# An antibody Fv against ribosome-binding factor A

The target, ribosome-binding factor A from Chloroflexota: MTWRMERVNSTLRQEISSIILTVLKDPKLASIVSVIDVDTTKDLRSAKVYVSIYGDTNTKRSTVKALNNASGFISKNISKKLKIKTTPALKFRVDNSISDGSLLTQKISQIVTGNDYEENRT

The starting Fv: VH: QVQLVQSGAEVKKPGASVKVSCKASGYTSEHSKINWMRQAPGQGLEWMGWIKTFRGTTEYADKFQGRVTFTLDTSISTAYMELSRLRSDDTAVYYCARADFLLFDALLYWGQGTLVTVSS VL: DVVMTQSPLSLPVTLGQPASISCRSSQSLLASFGKNLLHWYLQKPGQSPQLLIYLASNRLSGVPDRFSGSGSGTDFTLKISRVEAEDVGVYYCMQTLDPEHTFGQGTKLEIK

Computed backbone of the complex, before any changes:
Amino acid sequence: MTWRMERVNSTLRQEISSIILTVLKDPKLASIVSVIDVDTTKDLRSAKVYVSIYGDTNTKRSTVKALNNASGFISKNISKKLKIKTTPALKFRVDNSISDGSLLTQKISQIVTGNDYEENRT
Amino acid sequence: QVQLVQSGAEVKKPGASVKVSCKASGYTSEHSKINWMRQAPGQGLEWMGWIKTFRGTTEYADKFQGRVTFTLDTSISTAYMELSRLRSDDTAVYYCARADFLLFDALLYWGQGTLVTVSS
Amino acid sequence: DVVMTQSPLSLPVTLGQPASISCRSSQSLLASFGKNLLHWYLQKPGQSPQLLIYLASNRLSGVPDRFSGSGSGTDFTLKISRVEAEDVGVYYCMQTLDPEHTFGQGTKLEIK
Repeated sequence: MTWRMERVNSTLRQEISSIILTVLKDPKLASIVSVIDVDTTKDLRSAKVYVSIYGDTNTKRSTVKALNNASGFISKNISKKLKIKTTPALKFRVDNSISDGSLLTQKISQIVTGNDYEENRT
Repeated sequence: QVQLVQSGAEVKKPGASVKVSCKASGYTSEHSKINWMRQAPGQGLEWMGWIKTFRGTTEYADKFQGRVTFTLDTSISTAYMELSRLRSDDTAVYYCARADFLLFDALLYWGQGTLVTVSS
Repeated sequence: DVVMTQSPLSLPVTLGQPASISCRSSQSLLASFGKNLLHWYLQKPGQSPQLLIYLASNRLSGVPDRFSGSGSGTDFTLKISRVEAEDVGVYYCMQTLDPEHTFGQGTKLEIK
């Protein structure tokens, strides 16, 4: 039962990431957003979606607002793809984390640009 | 910079329990996932499970379900792994490692390992 | 469980020669967002494992460019173009597509 919830969370993380990267027509969102984790309620009615956003405080605020404004669209696309009647209502939150700044910058650049030139990074 | 420091080596008798600590330094995310692995002498790595630091949610490998418990003390940035009803084949080096969510759970930061020896 | 199978389990190599390690999974590791959730680690003698390659093909910063990862779905390969003495150790693949993660058995690379 409990391991079922983690498979739900993993599936939603994958699908939300896919929609941000491929379906949303806002390339800025795709360029700066990574889905960190999904925490779905036991009744499957809602899910918190934690994201890492590259940018300053204003960029993080405006990006989270845009994601929450698109949450209904994202949920609808997940329902269609997974052939389910409903998906949890999504609420996006910024993850407050300290990460290896060099590694984080490298990962975001690789996701956004598609570059895989690791030997030139320090 | 994240560092994971584990507790020291332990010698236990069959039937006892062992509790290994894994202290994080260099500030960790609210949404960390601490994985536990073990490696018996001359053997490969074996995944035991993980604990999410935000809510304490756990995933245990089937082999260890019912014998292993992961806990947290967030006030000191420390995760714990407790293995009960020890047998001699539980003799291994036990590792903690922090998953990096941006690398989709690749294990980026590893503790130094804790040798647990189970003998009579 | 997702079963990860490595081959060979023992890999003696002459210094300066290439090496290739295979990892096969019992089910596809290709996530819906187009990345393979497969990672490679090296455990040097007497050390903790260290991450080399994440998401099948991405070298971690500081990993030499002689290391490369490739593959998709169920079949993955780690290549070392020219083996050096510091490359000795045991190489592991690990999947994270399933919340119950699994490692391959390991491949011991030795200089002959």

The site includes a helical stretch bearing target Glu6, Arg7, Arg13 and Gln14, strands bearing Ile36, Asp37 and Asp39, the loop around Asp95, and the C-terminal tail. Binder residues are marked HC (heavy chain) or LC (light chain) and numbered sequentially along each chain; unmarked residues belong to the target.

All structures and outcomes here are computed predictions, untested by experiment. Each variant is made from and compared with the template, the best design so far.

## The HC loops and LC CDR3

What happens when HC p.His31Trp is combined with HC p.Leu103Glu? The pair is predicted to be severely damaging. In the template, HC His31 rests against target Tyr50 and Asp95, while HC Leu103 has no consistent partner. The variant cannot be placed reliably, so neither the larger ring nor the new charge can be singled out.

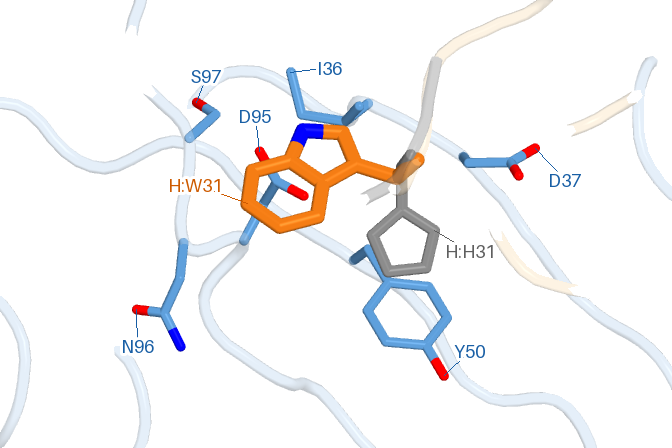
HC p.His31Trp is overlaid on the template's pose near target Tyr50 and Asp95, with the old side chain gray, the new one orange and target residues blue. Throughout, dashed lines are the polar contacts of just the one model drawn; the text follows the consensus of the predictions, so the two can differ.

How does HC p.Leu103Asp fare alone? Predicted binding is greatly reduced, and no dependable pose emerges. Lost contacts do not explain this, since the leucine has no steady ones. A carboxylate may be costly to bury here, or may disturb the loop.

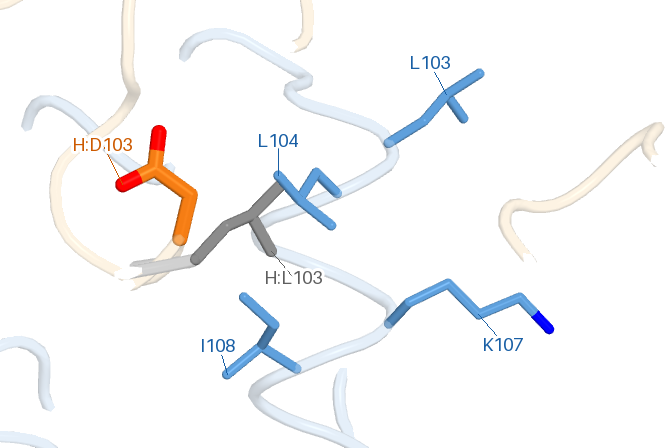
HC p.Leu103Asp is shown with target Leu104, Lys107 and Ile108.

What follows from LC p.Glu100Val? It is predicted to be advantageous, and the variant becomes the template. The glutamate only grazes target Arg7, whereas valine lies against Arg4. The pose shifts, bringing HC Glu59 and the HC Tyr60 backbone to Arg4 and pairing LC Asp1 with Arg7. A compact nonpolar group probably suits the hydrocarbon portion of Arg4.

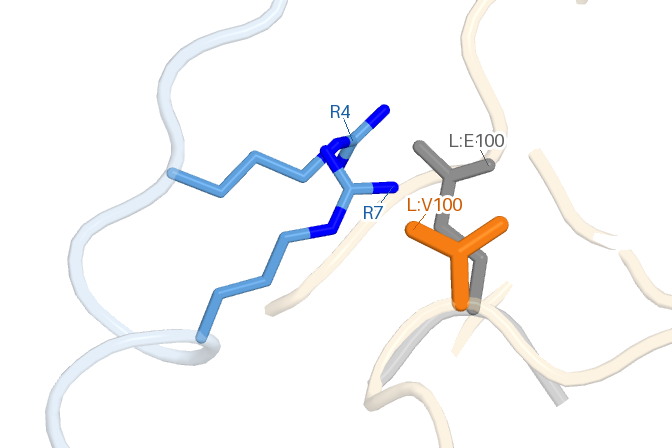
LC p.Glu100Val is shown with target Arg4 and Arg7.

What do HC p.Phe101Pro and HC p.Leu103Tyr do together? They are expected to enhance affinity, and both are carried forward. Proline keeps the backbone hydrogen bond to target Arg13 and the contact with Ile36, but gives up Ile98. Tyrosine, like leucine, finds no steady partner. Elsewhere, LC Ser32 gains contacts with Gln14 and Ser18. Proline may stiffen the loop usefully, though neither replacement is tested alone.

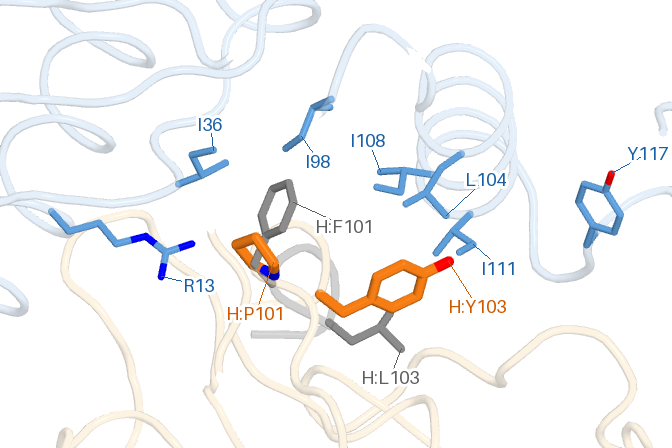
HC p.Phe101Pro and HC p.Leu103Tyr are shown with target Arg13, Ile36 and Ile98.

## HC CDR2 and the neighboring loops

How does HC p.Glu59Tyr compare with the template? It is disfavored by the calculation. Tyrosine reaches target Trp3 and Glu6 but forfeits the glutamate's salt bridge to Arg4. HC Tyr60 and HC Asp62 also release Arg4, suggesting that the new packing cannot repay the loss of this polar network.

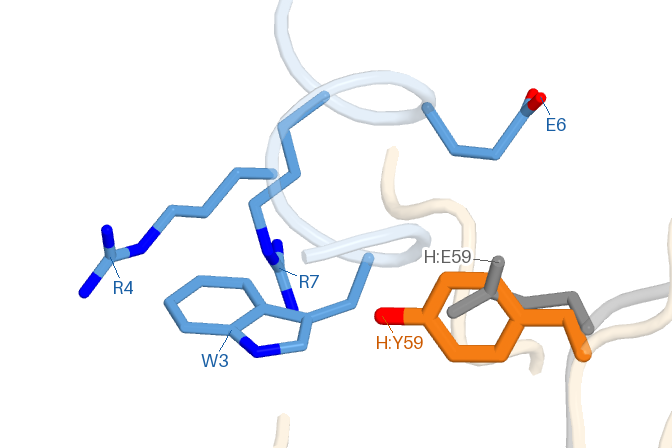
HC p.Glu59Tyr is shown with target Trp3, Arg4 and Glu6.

What is the effect of HC p.Arg55Asp with LC p.Ser32Leu? They are expected to reduce affinity sharply, leaving no trustworthy pose. In the template, HC Arg55 pairs with target Asp39, and LC Ser32 hydrogen-bonds to Gln14, Glu15 and Ser18. Aspartate could repel Asp39, and leucine lacks serine's hydroxyl; either might be responsible.

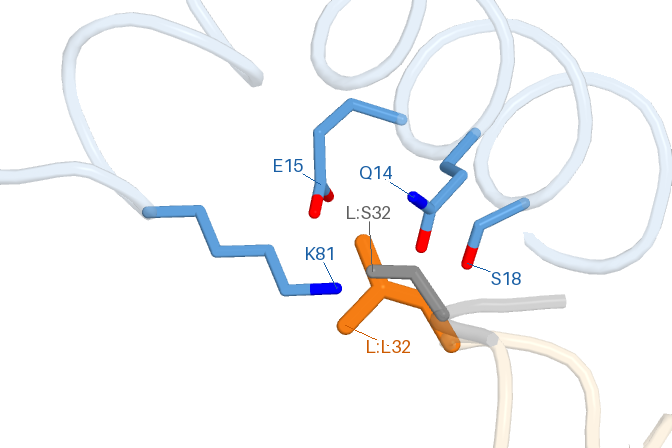
LC p.Ser32Leu is overlaid on the template's pose near target Gln14, Glu15 and Ser18.

## Around HC CDR3

What comes of HC p.Glu30Ile plus HC p.Tyr103Leu? Predicted binding is essentially unchanged, so the template stays. Isoleucine removes a negative charge near target Asp95 while keeping the packing and backbone hydrogen bond with Ser97. Leucine merely brushes Gln106.

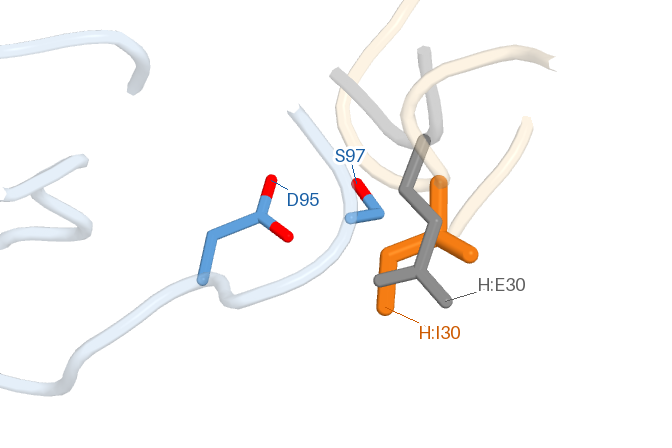
HC p.Glu30Ile is shown with target Asp95 and Ser97.

How do HC p.Tyr103Lys and LC p.Leu97Arg fare? They are predicted to be tolerated, but are not retained. Arginine preserves the backbone hydrogen bond to target Ser10 and adds a bond to Gln14, while LC Ser32 stops packing there, a possibly even exchange. Lysine scarcely reaches Gln106, and its acceptance suggests that HC position 103 can take a positive charge.

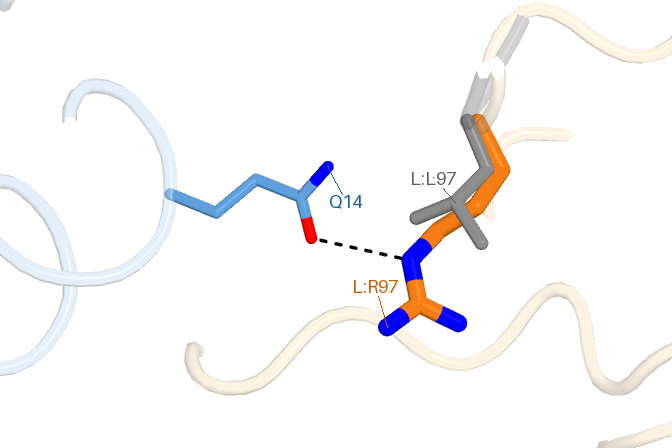
LC p.Leu97Arg is shown with target Gln14.

What about HC p.Tyr103Asn with HC p.Asp105Lys? This variant is predicted to be harmful. The salt bridge from HC Asp105 to target Arg13 gives way to two adjacent positive charges, and the pose shifts. Asparagine makes only glancing contact with Thr105. Repulsion is a plausible cause, although the replacements are not separated.

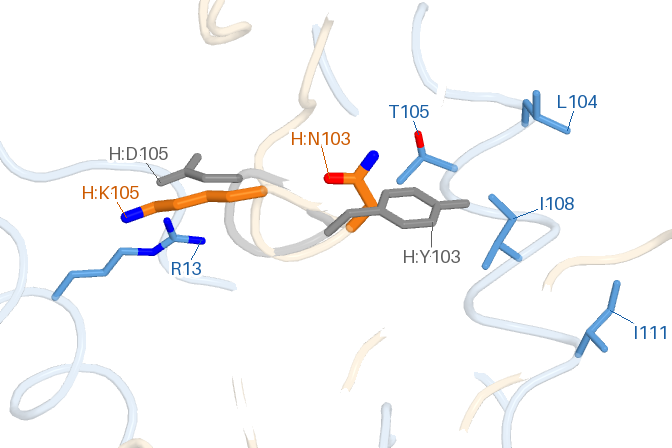
HC p.Tyr103Asn and HC p.Asp105Lys are shown with target Arg13 and Thr105.

## LC CDR1 and the target helix

What results from LC p.Ser32Arg and LC p.Ser61Arg? The pair is predicted to be harmless, and the template stands. LC Arg32 keeps the backbone bonds to target Gln14 and Ser18 and turns the Glu15 hydrogen bond into a salt bridge. LC Arg61 pairs with Glu119, where serine had no stable contact. These bridges may only repay the cost of displacing water.

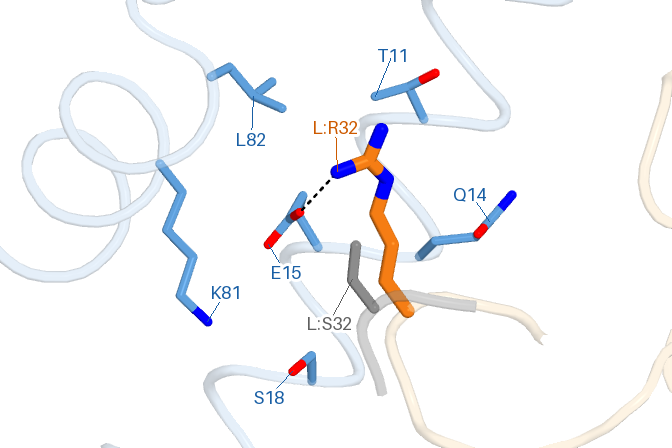
LC p.Ser32Arg is shown with target Gln14, Glu15 and Ser18.

How does HC p.Pro101Ser behave alongside LC p.Ala31Arg? The calculation strongly disfavors the pair and cannot settle on a pose. In the template, HC Pro101 touches target Ile36 and LC Ala31 sits against Gln14. Serine might loosen its loop, or arginine might crowd the helix.

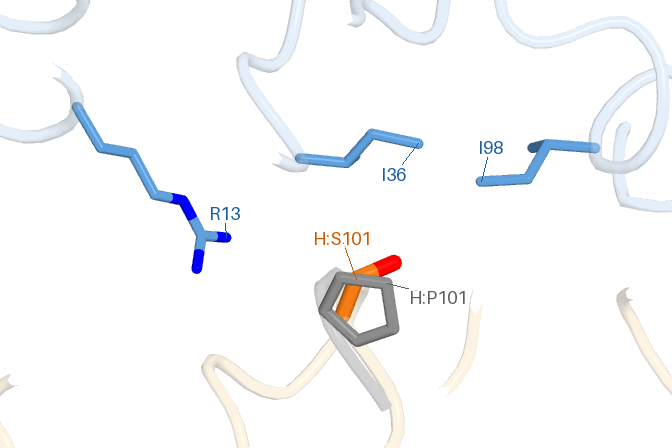
HC p.Pro101Ser is overlaid on the template's pose near target Arg13, Ile36 and Ile98.

What happens with HC p.Tyr103Trp and LC p.Phe33Leu? Predicted binding stays about level, and neither is kept. Leucine retains phenylalanine's contacts with target Ser17 and Ser18, trading Gln14 for Leu21 as the pose shifts. Tryptophan, like tyrosine, has no lasting contact.

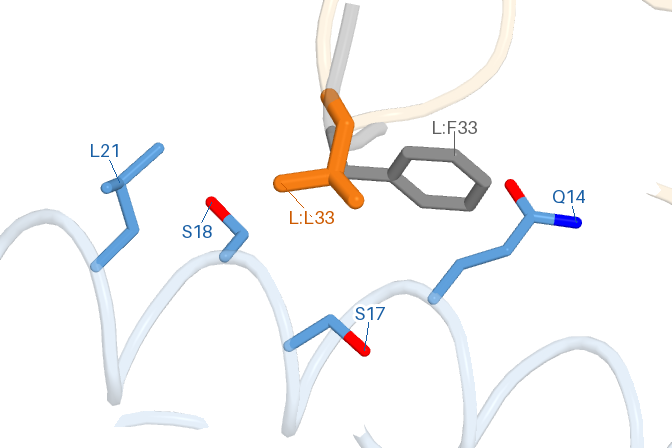
LC p.Phe33Leu is shown with target Gln14, Ser17, Ser18 and Leu21.

Where do LC p.Phe33Gln and LC p.Arg59Lys leave the design? They are predicted to be tolerated, without displacing the template. Glutamine still covers target Gln14 and Ser17, though not Ser18, so an aromatic ring appears dispensable. Neither residue at LC position 59 engages the target steadily.

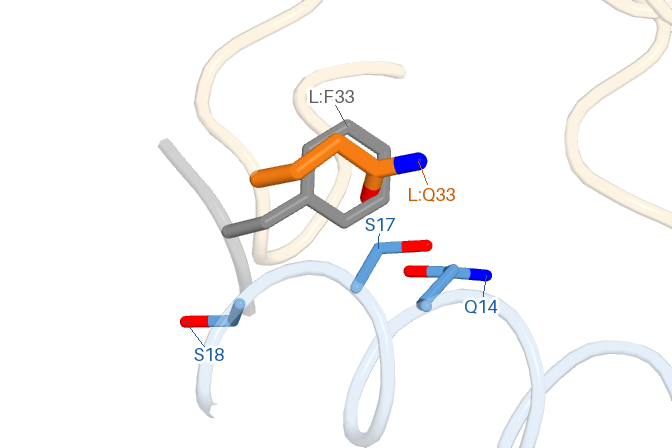
LC p.Phe33Gln is shown with target Gln14, Ser17 and Ser18.

What does LC p.Ala31Arg do together with LC p.Ser32Arg? The combination is predicted to be highly damaging. Both original residues lie against target Gln14, and the variant has no reliable placement. Because LC Arg32 is tolerated in another pairing, suspicion falls on crowding by LC Arg31, although adjacent arginines could also repel each other.

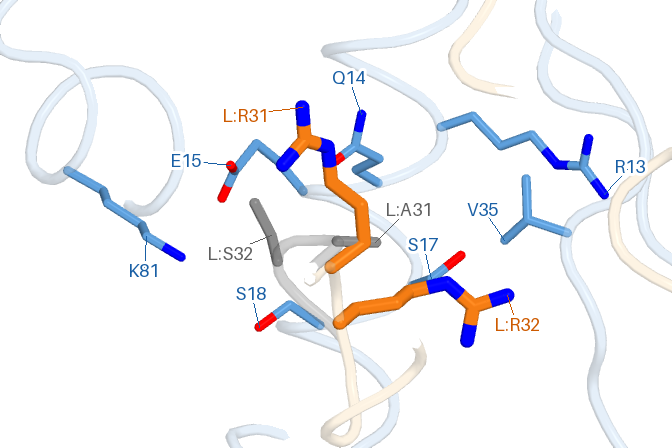
LC p.Ala31Arg and LC p.Ser32Arg are overlaid on the template's pose near target Gln14, Glu15 and Ser18.

## The Asp95 loop and the target's tail

How do HC p.Ser29Arg and HC p.Phe104Trp compare with the template? They are predicted to be helpful, and both enter the template. Arginine exchanges a hydrogen bond to target Ser97 for an Asp95 salt bridge and packing against Ile36. Tryptophan extends phenylalanine's Arg13 contact to Gln14 and Ser17. The pose shifts, and HC Glu30 moves from Ser97 to Asn96. Charge pairing and broader helix coverage may both contribute.

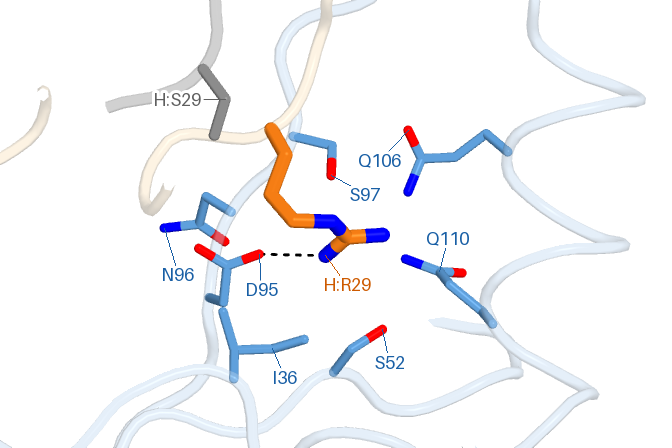
HC p.Ser29Arg is shown with target Ile36, Asp95, Asn96 and Ser97.

What is the effect of HC p.Tyr109Trp with LC p.Tyr54Ser? Predicted binding hardly changes, and the template is retained. HC Tyr109 leans on target Arg121, and LC Tyr54 hydrogen-bonds to the backbone of Tyr117 and Glu118. Neither new residue holds a contact in the shifted pose, suggesting that these tail interactions contribute little.

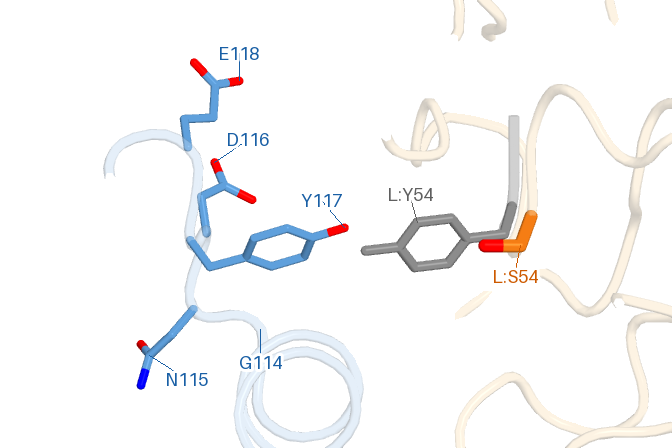
LC p.Tyr54Ser is shown with target Asp116, Tyr117 and Glu118.

## The whole interface

The best design carries LC p.Glu100Val, HC p.Phe101Pro, HC p.Leu103Tyr, HC p.Ser29Arg and HC p.Phe104Trp. Its predicted binding is greatly improved over the start, and its interface is modelled with confidence.

Its sequence: VH: QVQLVQSGAEVKKPGASVKVSCKASGYTREHSKINWMRQAPGQGLEWMGWIKTFRGTTEYADKFQGRVTFTLDTSISTAYMELSRLRSDDTAVYYCARADPLYWDALLYWGQGTLVTVSS VL: DVVMTQSPLSLPVTLGQPASISCRSSQSLLASFGKNLLHWYLQKPGQSPQLLIYLASNRLSGVPDRFSGSGSGTDFTLKISRVEAEDVGVYYCMQTLDPVHTFGQGTKLEIK

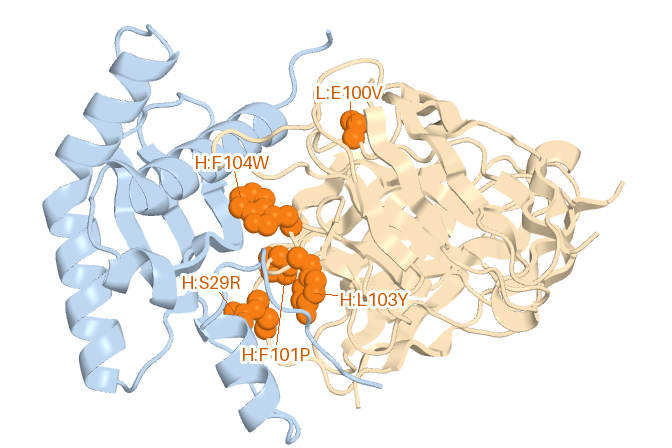
The final complex shows the target in pale blue and the binder in pale orange, with side chains that differ from the start as orange spheres.

The predictions favor matched charges: HC Glu59 facing target Arg4, HC Asp105 facing Arg13, and HC Lys52 and HC Arg55 facing the acidic strand. They also favor a compact nonpolar LC Val100 beside Arg4. HC Pro101 on Ile36 with HC Tyr103, and HC Arg29 at Asp95 with the broad HC Trp104 on the helix, are supported only as pairs.

LC position 31 is probably best kept small, while LC position 33 and the tested tail contacts allow more freedom. The calculations argue against an acid at HC position 103 and against breaking the Arg4 network. On the evidence of paired replacements, they also discourage arginine at LC position 31 and charge reversal at HC positions 55 and 105.